Designing a nanobody against the quinol monooxygenase YgiN

How does a binder hold on to a helix that offers mostly small side chains? This site on YgiN, a quinol monooxygenase from Roseateles, is a patch of alanines and larger nonpolar residues, bordered by glutamines, arginines and a nearby strand. A partner has to cover the greasy part while satisfying the polar groups around it. All structures and binding outcomes described here are computed, and none is measured.

Target sequence: MSEPAEVELYVYYKLAGAQRQAALAAFAAACQGLSEPRPRLLLRQDEDPATALETWMEIHTGPRAEQTEAALATALAPFVQGGQRHIERFVPLSPLTSA

Starting nanobody: QVQLQESGGGLVQAGGSLRLSCTTSGFTLDSYVMSWFRQAPGEEREFVGAIDRRSGSTDYADSVKGRFTISRDNAKNTFYLQMNSLKTEDTAVYYCARIDLYPDGGWDLVWGQGTQVTVSS

The two are predicted to dock like this:
Amino acid sequence: MSEPAEVELYVYYKLAGAQRQAALAAFAAACQGLSEPRPRLLLRQDEDPATALETWMEIHTGPRAEQTEAALATALAPFVQGGQRHIERFVPLSPLTSA
Amino acid sequence: QVQLQESGGGLVQAGGSLRLSCTTSGFTLDSYVMSWFRQAPGEEREFVGAIDRRSGSTDYADSVKGRFTISRDNAKNTFYLQMNSLKTEDTAVYYCARIDLYPDGGWDLVWGQGTQVTVSS
């Protein structure tokens, strides 16, 4: 009757803006060759620029989301401030039945 | 058509210098983050350094900091890696890459073909 819920991982952390290029390269290289879908990468807009920090959000979907997240945790560890990656799991707030 | 072509690789003695070029076409070089990677046999590709699209700020892997310098010439659509004080552990295939970021949060990596650098003792 209902479709299986698709879990999405919302992963966020802070990093130094000065290391943005190296962190982005490590992110992209870690994802090279992985099955679709690739995680989306977003930047928090309302960050205080005086901190020189950026907050990134990774959005992971699909059956390999946990594996991809684990690879990125390793690759980005040198850049993540305080070593903290915050992981939140969501499922769609959609009807339990589909047409 | 987007193209990246590395050149300038070759055999060089330890302590020597080499300059790699990445000739690009089909895009505006200073509109993208450009990066150098390298891959030794049996290893994963390793970040070497990158240049920011707007500011031109550079960042480097610790293993090459102080020895390697990234630059670009937008008029020639060419992205460079100057390698000084080369060591045998710098032996690898060197790749340039363009990192694409899209408005919806998607991204992609466009790779060049690679150029071999061999550092002899």

Residues are numbered sequentially along each chain, without an antibody numbering scheme. Every mutation is made in the template, the best nanobody so far, whose binding loops are CDR1, CDR2 and CDR3.

1. V33I/D52N changes binder V33 in CDR1, which grazes Q21 on the target helix, and binder D52 in CDR2, which rests against it. Is this predicted to weaken or strengthen the grip? It weakens it. The design has no reliable placement on the target, so its contacts cannot explain the loss. The starting nanobody remains the template.

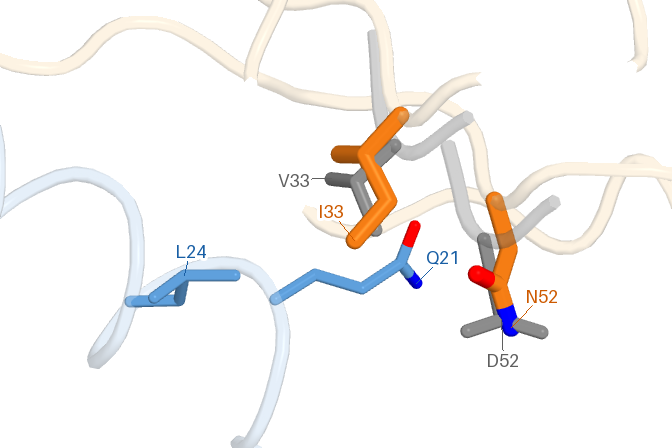
D52N and V33I beside target Q21 and L24, with old side chains in gray, new ones in orange and target residues in blue. These views use one predicted model apiece and draw its polar contacts as dashes; the text follows the consensus of the predictions, so the two can differ.

2. G105I/W107M alters CDR3. Binder G105 forms a backbone-to-backbone hydrogen bond with target L41, while binder W107 lies against target F27, A28, C31 and R38 and bonds to the P39 backbone. Is this variant predicted to bind more tightly than the template? No, far more weakly. No dependable pose emerges. Methionine lacks tryptophan's broad ring and its hydrogen bond donor, and isoleucine may crowd the strand, so either could be responsible.

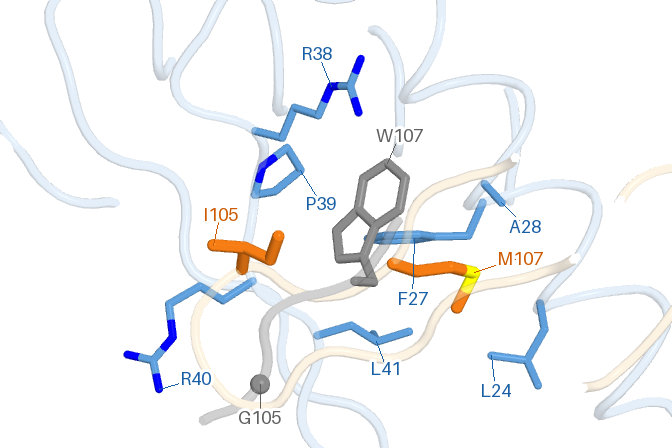
W107M and G105I with target L24, F27, A28, R38, P39, R40 and L41.

3. In S35G/S57Y/I99L, binder S35 and S57 start out just brushing target A25 and Q21, respectively, and binder I99 sits on target L24 and A25. Predicted gain, loss or no change? A large loss. The new contacts are uncertain. Leucine's different branching may fit the helix poorly, but a flexible glycine or a bulky tyrosine could also do harm.

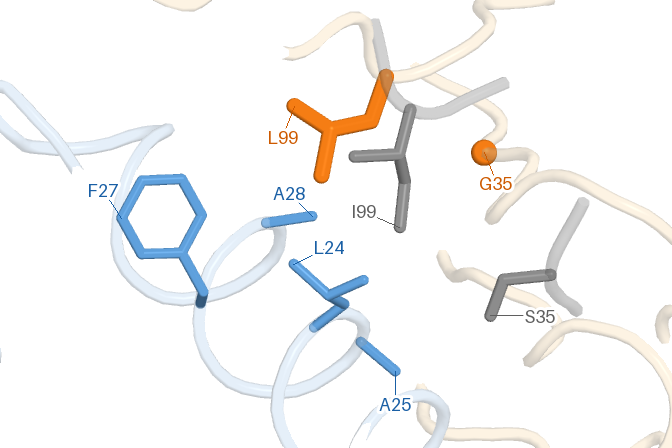
I99L and S35G with target L24, A25, F27 and A28.

4. D52N/G105L replaces the binder aspartate against target Q21 and the glycine bonded to target L41. Any predicted binding benefit? None, it is a serious liability. The nanobody again lacks a clear placement. Both designs that enlarge binder G105 fare badly, which suggests there is little room beside the strand, although neither tests that mutation alone.

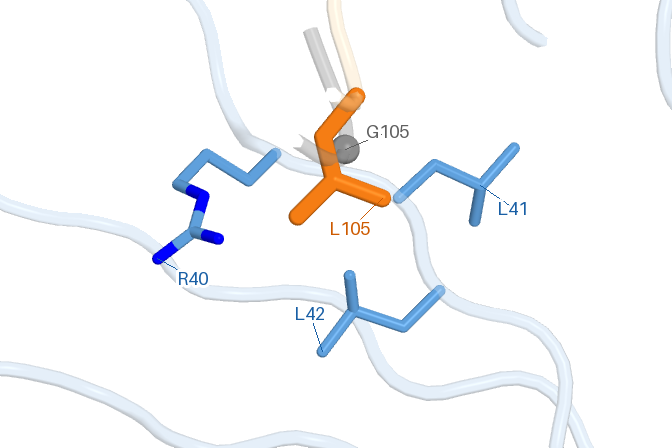
G105L beside target R40, L41 and L42.

5. D52M/D104G removes two binder aspartates: D52, which touches target Q21, and D104, whose backbone hydrogen bonds to target R40. True or false: this strengthens predicted binding. False, binding gets weaker. Without a trustworthy pose, the reason is a guess: methionine may suit the glutamine's polar tip less well, or glycine may loosen CDR3.

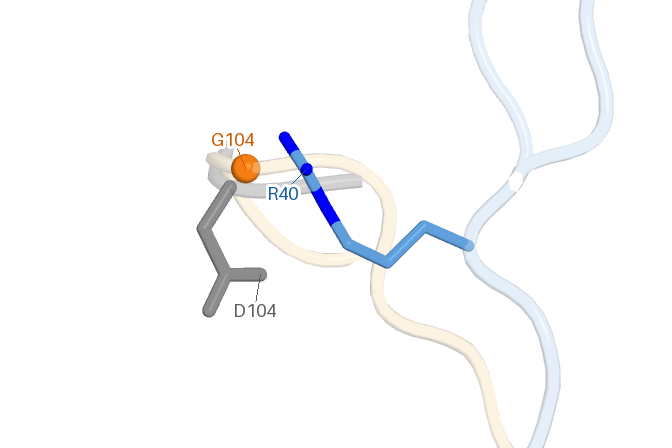
D104G beside target R40.

6. S57N/D104Q/W107D changes the binder's light touch on target Q21, its backbone link to target R40, and the ring spanning the target's helix and loop. Would you expect a weaker or a stronger grip? The prediction is much weaker. No convincing arrangement is found. A small, charged aspartate is probably a poor cover for target F27, A28 and C31, though the other mutations may contribute.

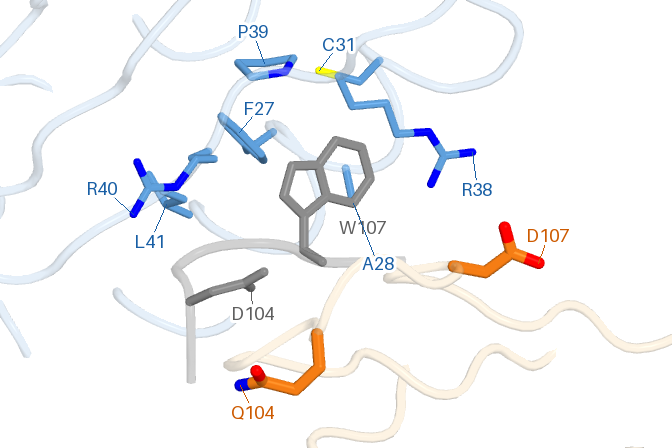
W107D and D104Q, laid onto the earlier design's pose, with target F27, A28, C31, R38, P39, R40 and L41.

7. S57T/I99W/L109A involves binder S57, at the edge of target Q21, binder I99, on target L24 and A25, and binder L109, on target A28. Does the modelled variant bind more tightly than the template? No, binding is far weaker. Its position on the target is unresolved. Tryptophan may be too large to lie against the helix here, and alanine too short to reach it.

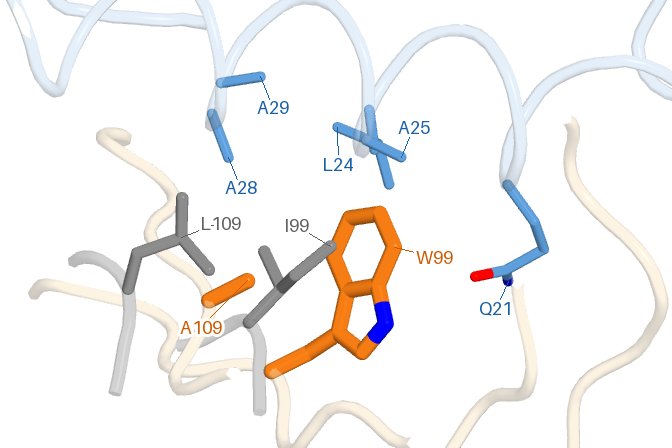
I99W and L109A with target Q21, L24, A25, A28 and A29.

8. I99W/W107L/L109D replaces the CDR3 side chains that together cover target L24, A25, F27, A28 and C31. Is the computed result a gain, a loss or no change? A heavy loss. The new contacts cannot be assigned with confidence. Redistributing bulk and adding a charge plausibly spoils the match to this nonpolar surface.

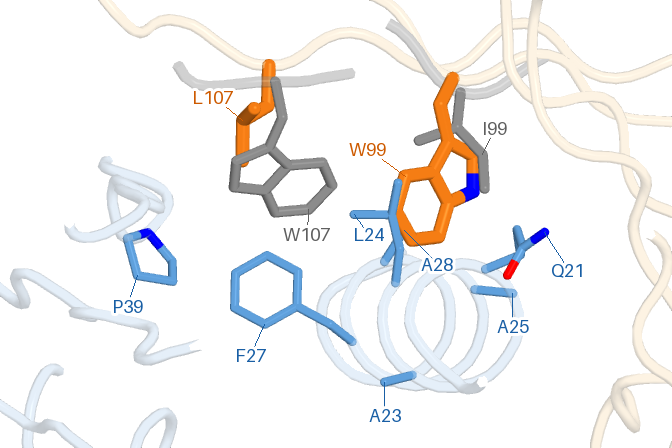
W107L and I99W, laid onto the earlier design's pose, with target Q21, A23, L24, A25, F27, A28 and P39.

9. V33S/T58E/D104N changes binder V33, which skims target Q21, binder T58, which has no lasting contact, and binder D104, bonded to target R40. Any predicted benefit? No benefit and no harm, so the template stays. Binder S33 still skims the glutamine, E58 finds no steady partner, and N104 keeps the bond to target R40. That bond uses the backbone, which may be why it survives the swap.

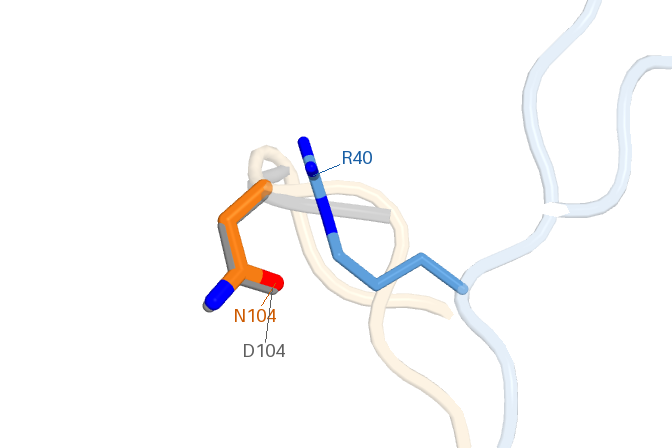
D104N beside target R40.

10. A50K/I51V/W107Y alters binder A50, which lies against target Q21, binder I51, which has no steady contact, and the tryptophan over target F27, A28, C31 and R38. True or false: modelled binding improves. False, it becomes far weaker. There is no reliable pose to inspect. Tyrosine may not reproduce tryptophan's reach, and lysine may crowd the glutamine. Every replacement of binder W107 so far accompanies a large loss, always alongside other mutations.

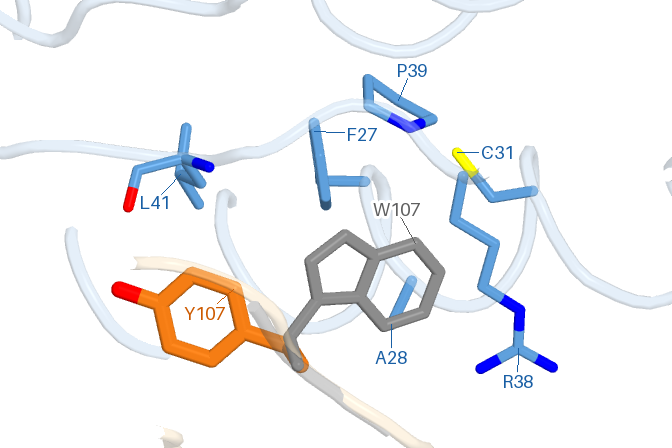
W107Y, laid onto the earlier design's pose, with target F27, A28, C31, R38, P39 and L41.

11. S31Y/D104N changes a CDR1 serine with no steady target contact and the aspartate whose backbone bonds to target R40. Does the predicted grip weaken or strengthen? It strengthens greatly, and this design becomes the template. Binder Y31 hydrogen bonds to target R20, and binder N104 keeps the backbone bond. Elsewhere, binder V33 and I99 gain contact with target L24 and A28, respectively. Since D104N also appears in the neutral design 9, the tyrosine's longer reach is the likelier cause, though it is not tested alone.

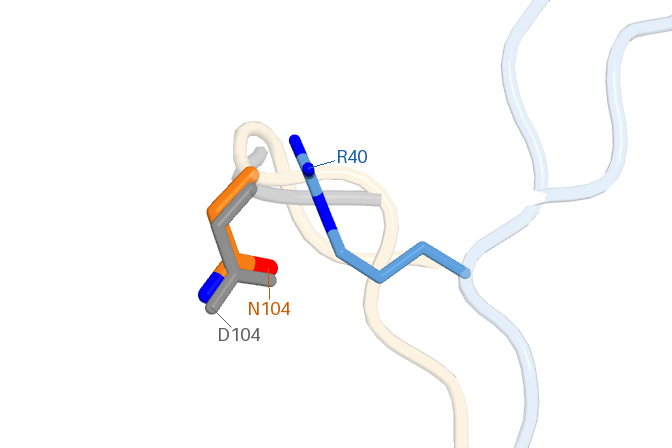
D104N with target R40.

12. In R53G/D59N/L101I, binder R53 has no regular partner and binder L101 rests on target L24. Binder D59, in this template, touches target Q19, Q21 and A22 and bonds to the backbones of Q21 and A22. Is tighter binding predicted? Yes, and all three mutations are carried forward. Binder N59 keeps those contacts and adds a hydrogen bond to the target A18 backbone, while G53 stays out of contact and I101 still meets target L24. An amide can donate a hydrogen bond where a carboxylate cannot, which may explain part of the gain.

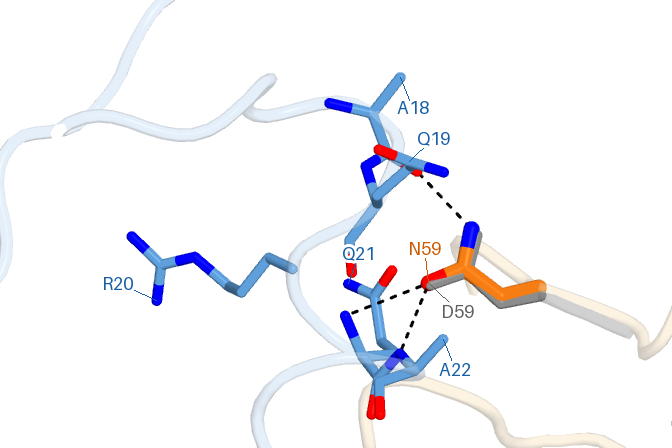
D59N with target A18, Q19, R20, Q21 and A22.

13. D52S/N59W replaces binder D52, against target Q21, and binder N59, bonded to the backbones of target A18, Q21 and A22. Predicted gain, loss or no change? A large loss. Binder W59 touches target Q21 and A22 without those bonds, and binder S52 hardly reaches the glutamine. Binder F47 trades target A22 for A29, while binder V33 and F37 lose target L24 and A25, respectively. The lost bonds and added bulk seem to shift the interface.

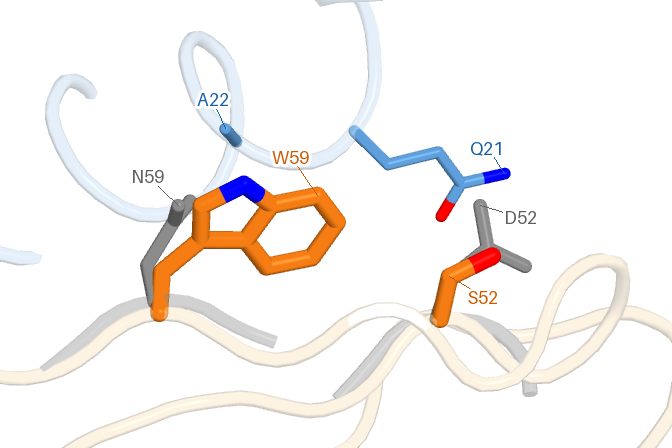
N59W and D52S with target Q21 and A22, the old binder laid onto the new pose.

14. R54E/S57A/G106D changes binder R54 and G106, neither in steady contact, and binder S57, which grazes target Q21. Any computed benefit? None, the combination is a major liability. Binder E54 and A57 make no lasting contact, and D106 only brushes target R40. Binder A50 leaves target Q21, and binder N59 loses target Q19 and its bond to the Q21 backbone. The harm looks indirect, perhaps arising from altered loop shape or charge.

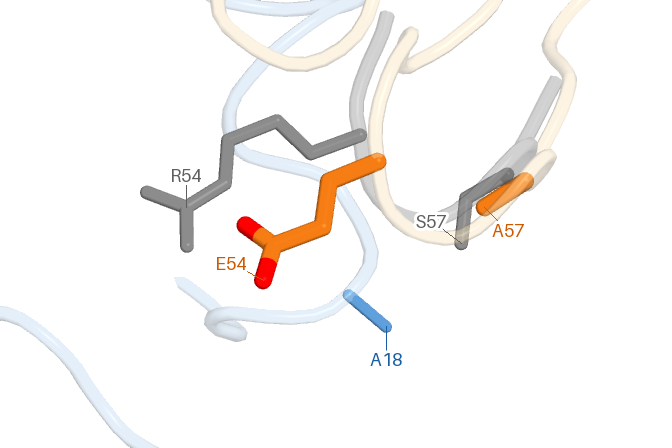
S57A and R54E with target A18, the old binder laid onto the new pose.

15. M34E/S57A changes binder M34 in CDR1, which has no steady target contact, and the same serine near target Q21. True or false: predicted binding strengthens. True, it improves, and this design becomes the template. Binder E34 makes no steady contact either, and A57 still only grazes the glutamine, so the contacts at these positions do not explain the gain. The result does suggest that S57A is not enough to account for the loss in design 14.

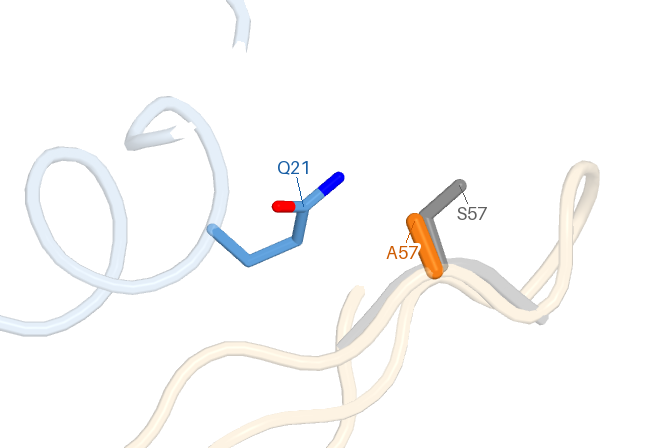
S57A beside target Q21.

16. Y31E/I101W replaces binder Y31, which both bonds to and lies against target R20, and binder I101, which sits on target L24. Would you expect the grip to weaken or strengthen? It is predicted to weaken sharply. Binder E31 forms a salt bridge with target R20, and binder W101 touches target R20 and L24. However, binder N59 loses its contact with target Q19 and its hydrogen bonds to Q21. The larger ring may push the helix away, or the salt bridge may be a poor substitute for tyrosine's packing.

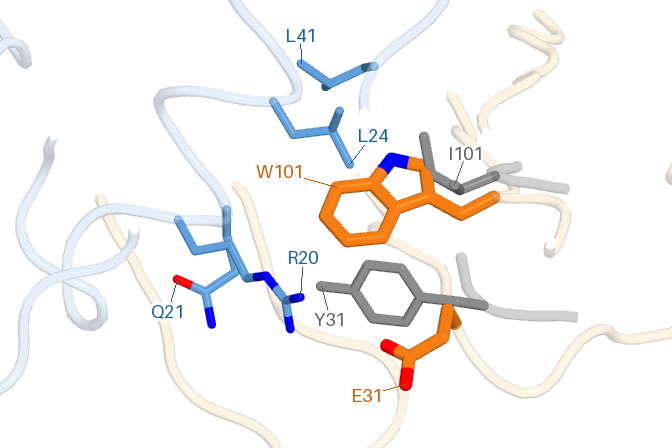
I101W and Y31E with target R20, Q21, L24 and L41.

17. N59D/N104D restores two starting aspartates. Binder N59 bonds to the backbones of target A18, Q21 and A22 and to the Q21 side chain, and binder N104 bonds to target R40. Is this variant predicted to bind more tightly than the template? No, binding is weaker. Binder D104 keeps its backbone bond, but D59 only skims its former partners. Binder Y31 also stops packing against target R20, and binder D52 loses a hydrogen bond to target Q21. The missing amide at position 59 is the likelier cause.

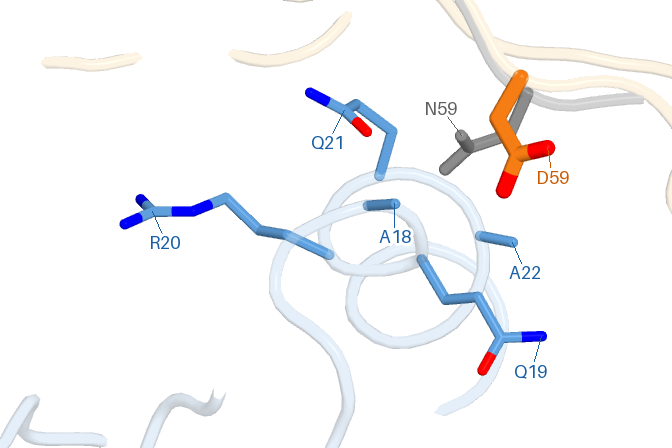
N59D with target A18, Q19, R20, Q21 and A22.

The best overall is design 15, which carries S31Y/M34E/R53G/S57A/D59N/L101I/D104N. It is predicted to bind far better than the starting nanobody, with a confidently modelled interface.

Final nanobody: QVQLQESGGGLVQAGGSLRLSCTTSGFTLDYYVESWFRQAPGEEREFVGAIDGRSGATNYADSVKGRFTISRDNAKNTFYLQMNSLKTEDTAVYYCARIDIYPNGGWDLVWGQGTQVTVSS

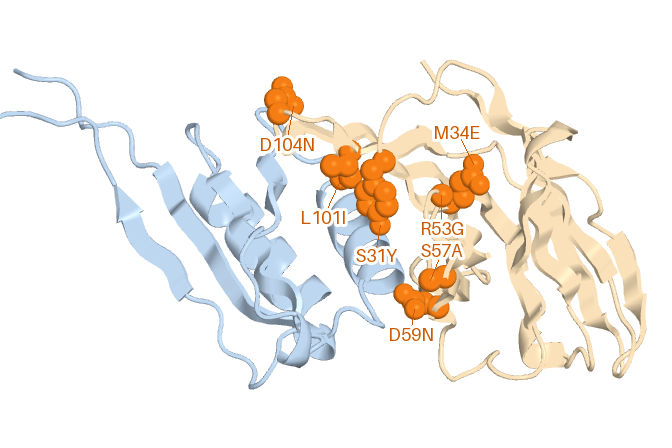
The whole final complex, with the target in pale blue, the binder in pale orange and side chains that differ from the start as orange spheres.

What does this target want from a binder? The predictions favor a close-fitting nonpolar cover for its helix. Binder I99, I101 and L109 lie over target L24, A25 and A28, supported by binder V33 and the framework residues F37 and F47. They also favor keeping tryptophan at binder position 107, across the helix and loop, and glycine at 105, against the strand. Binder D108 pairs with target R38 and binder W111 bonds to target Q32, though neither is tested by mutation.

At the polar end of the helix, the predictions favor asparagine at binder position 59 to bond with the target backbone, and tyrosine at 31 to meet target R20. Binder A50 and D52 stay against target Q21. Changes to avoid include added bulk at binder positions 50, 59, 99, 101 and 105, negative charge at 107 or 109, and shrinking the nonpolar cover. Because the mutations always come in groups, each of these preferences is an inference.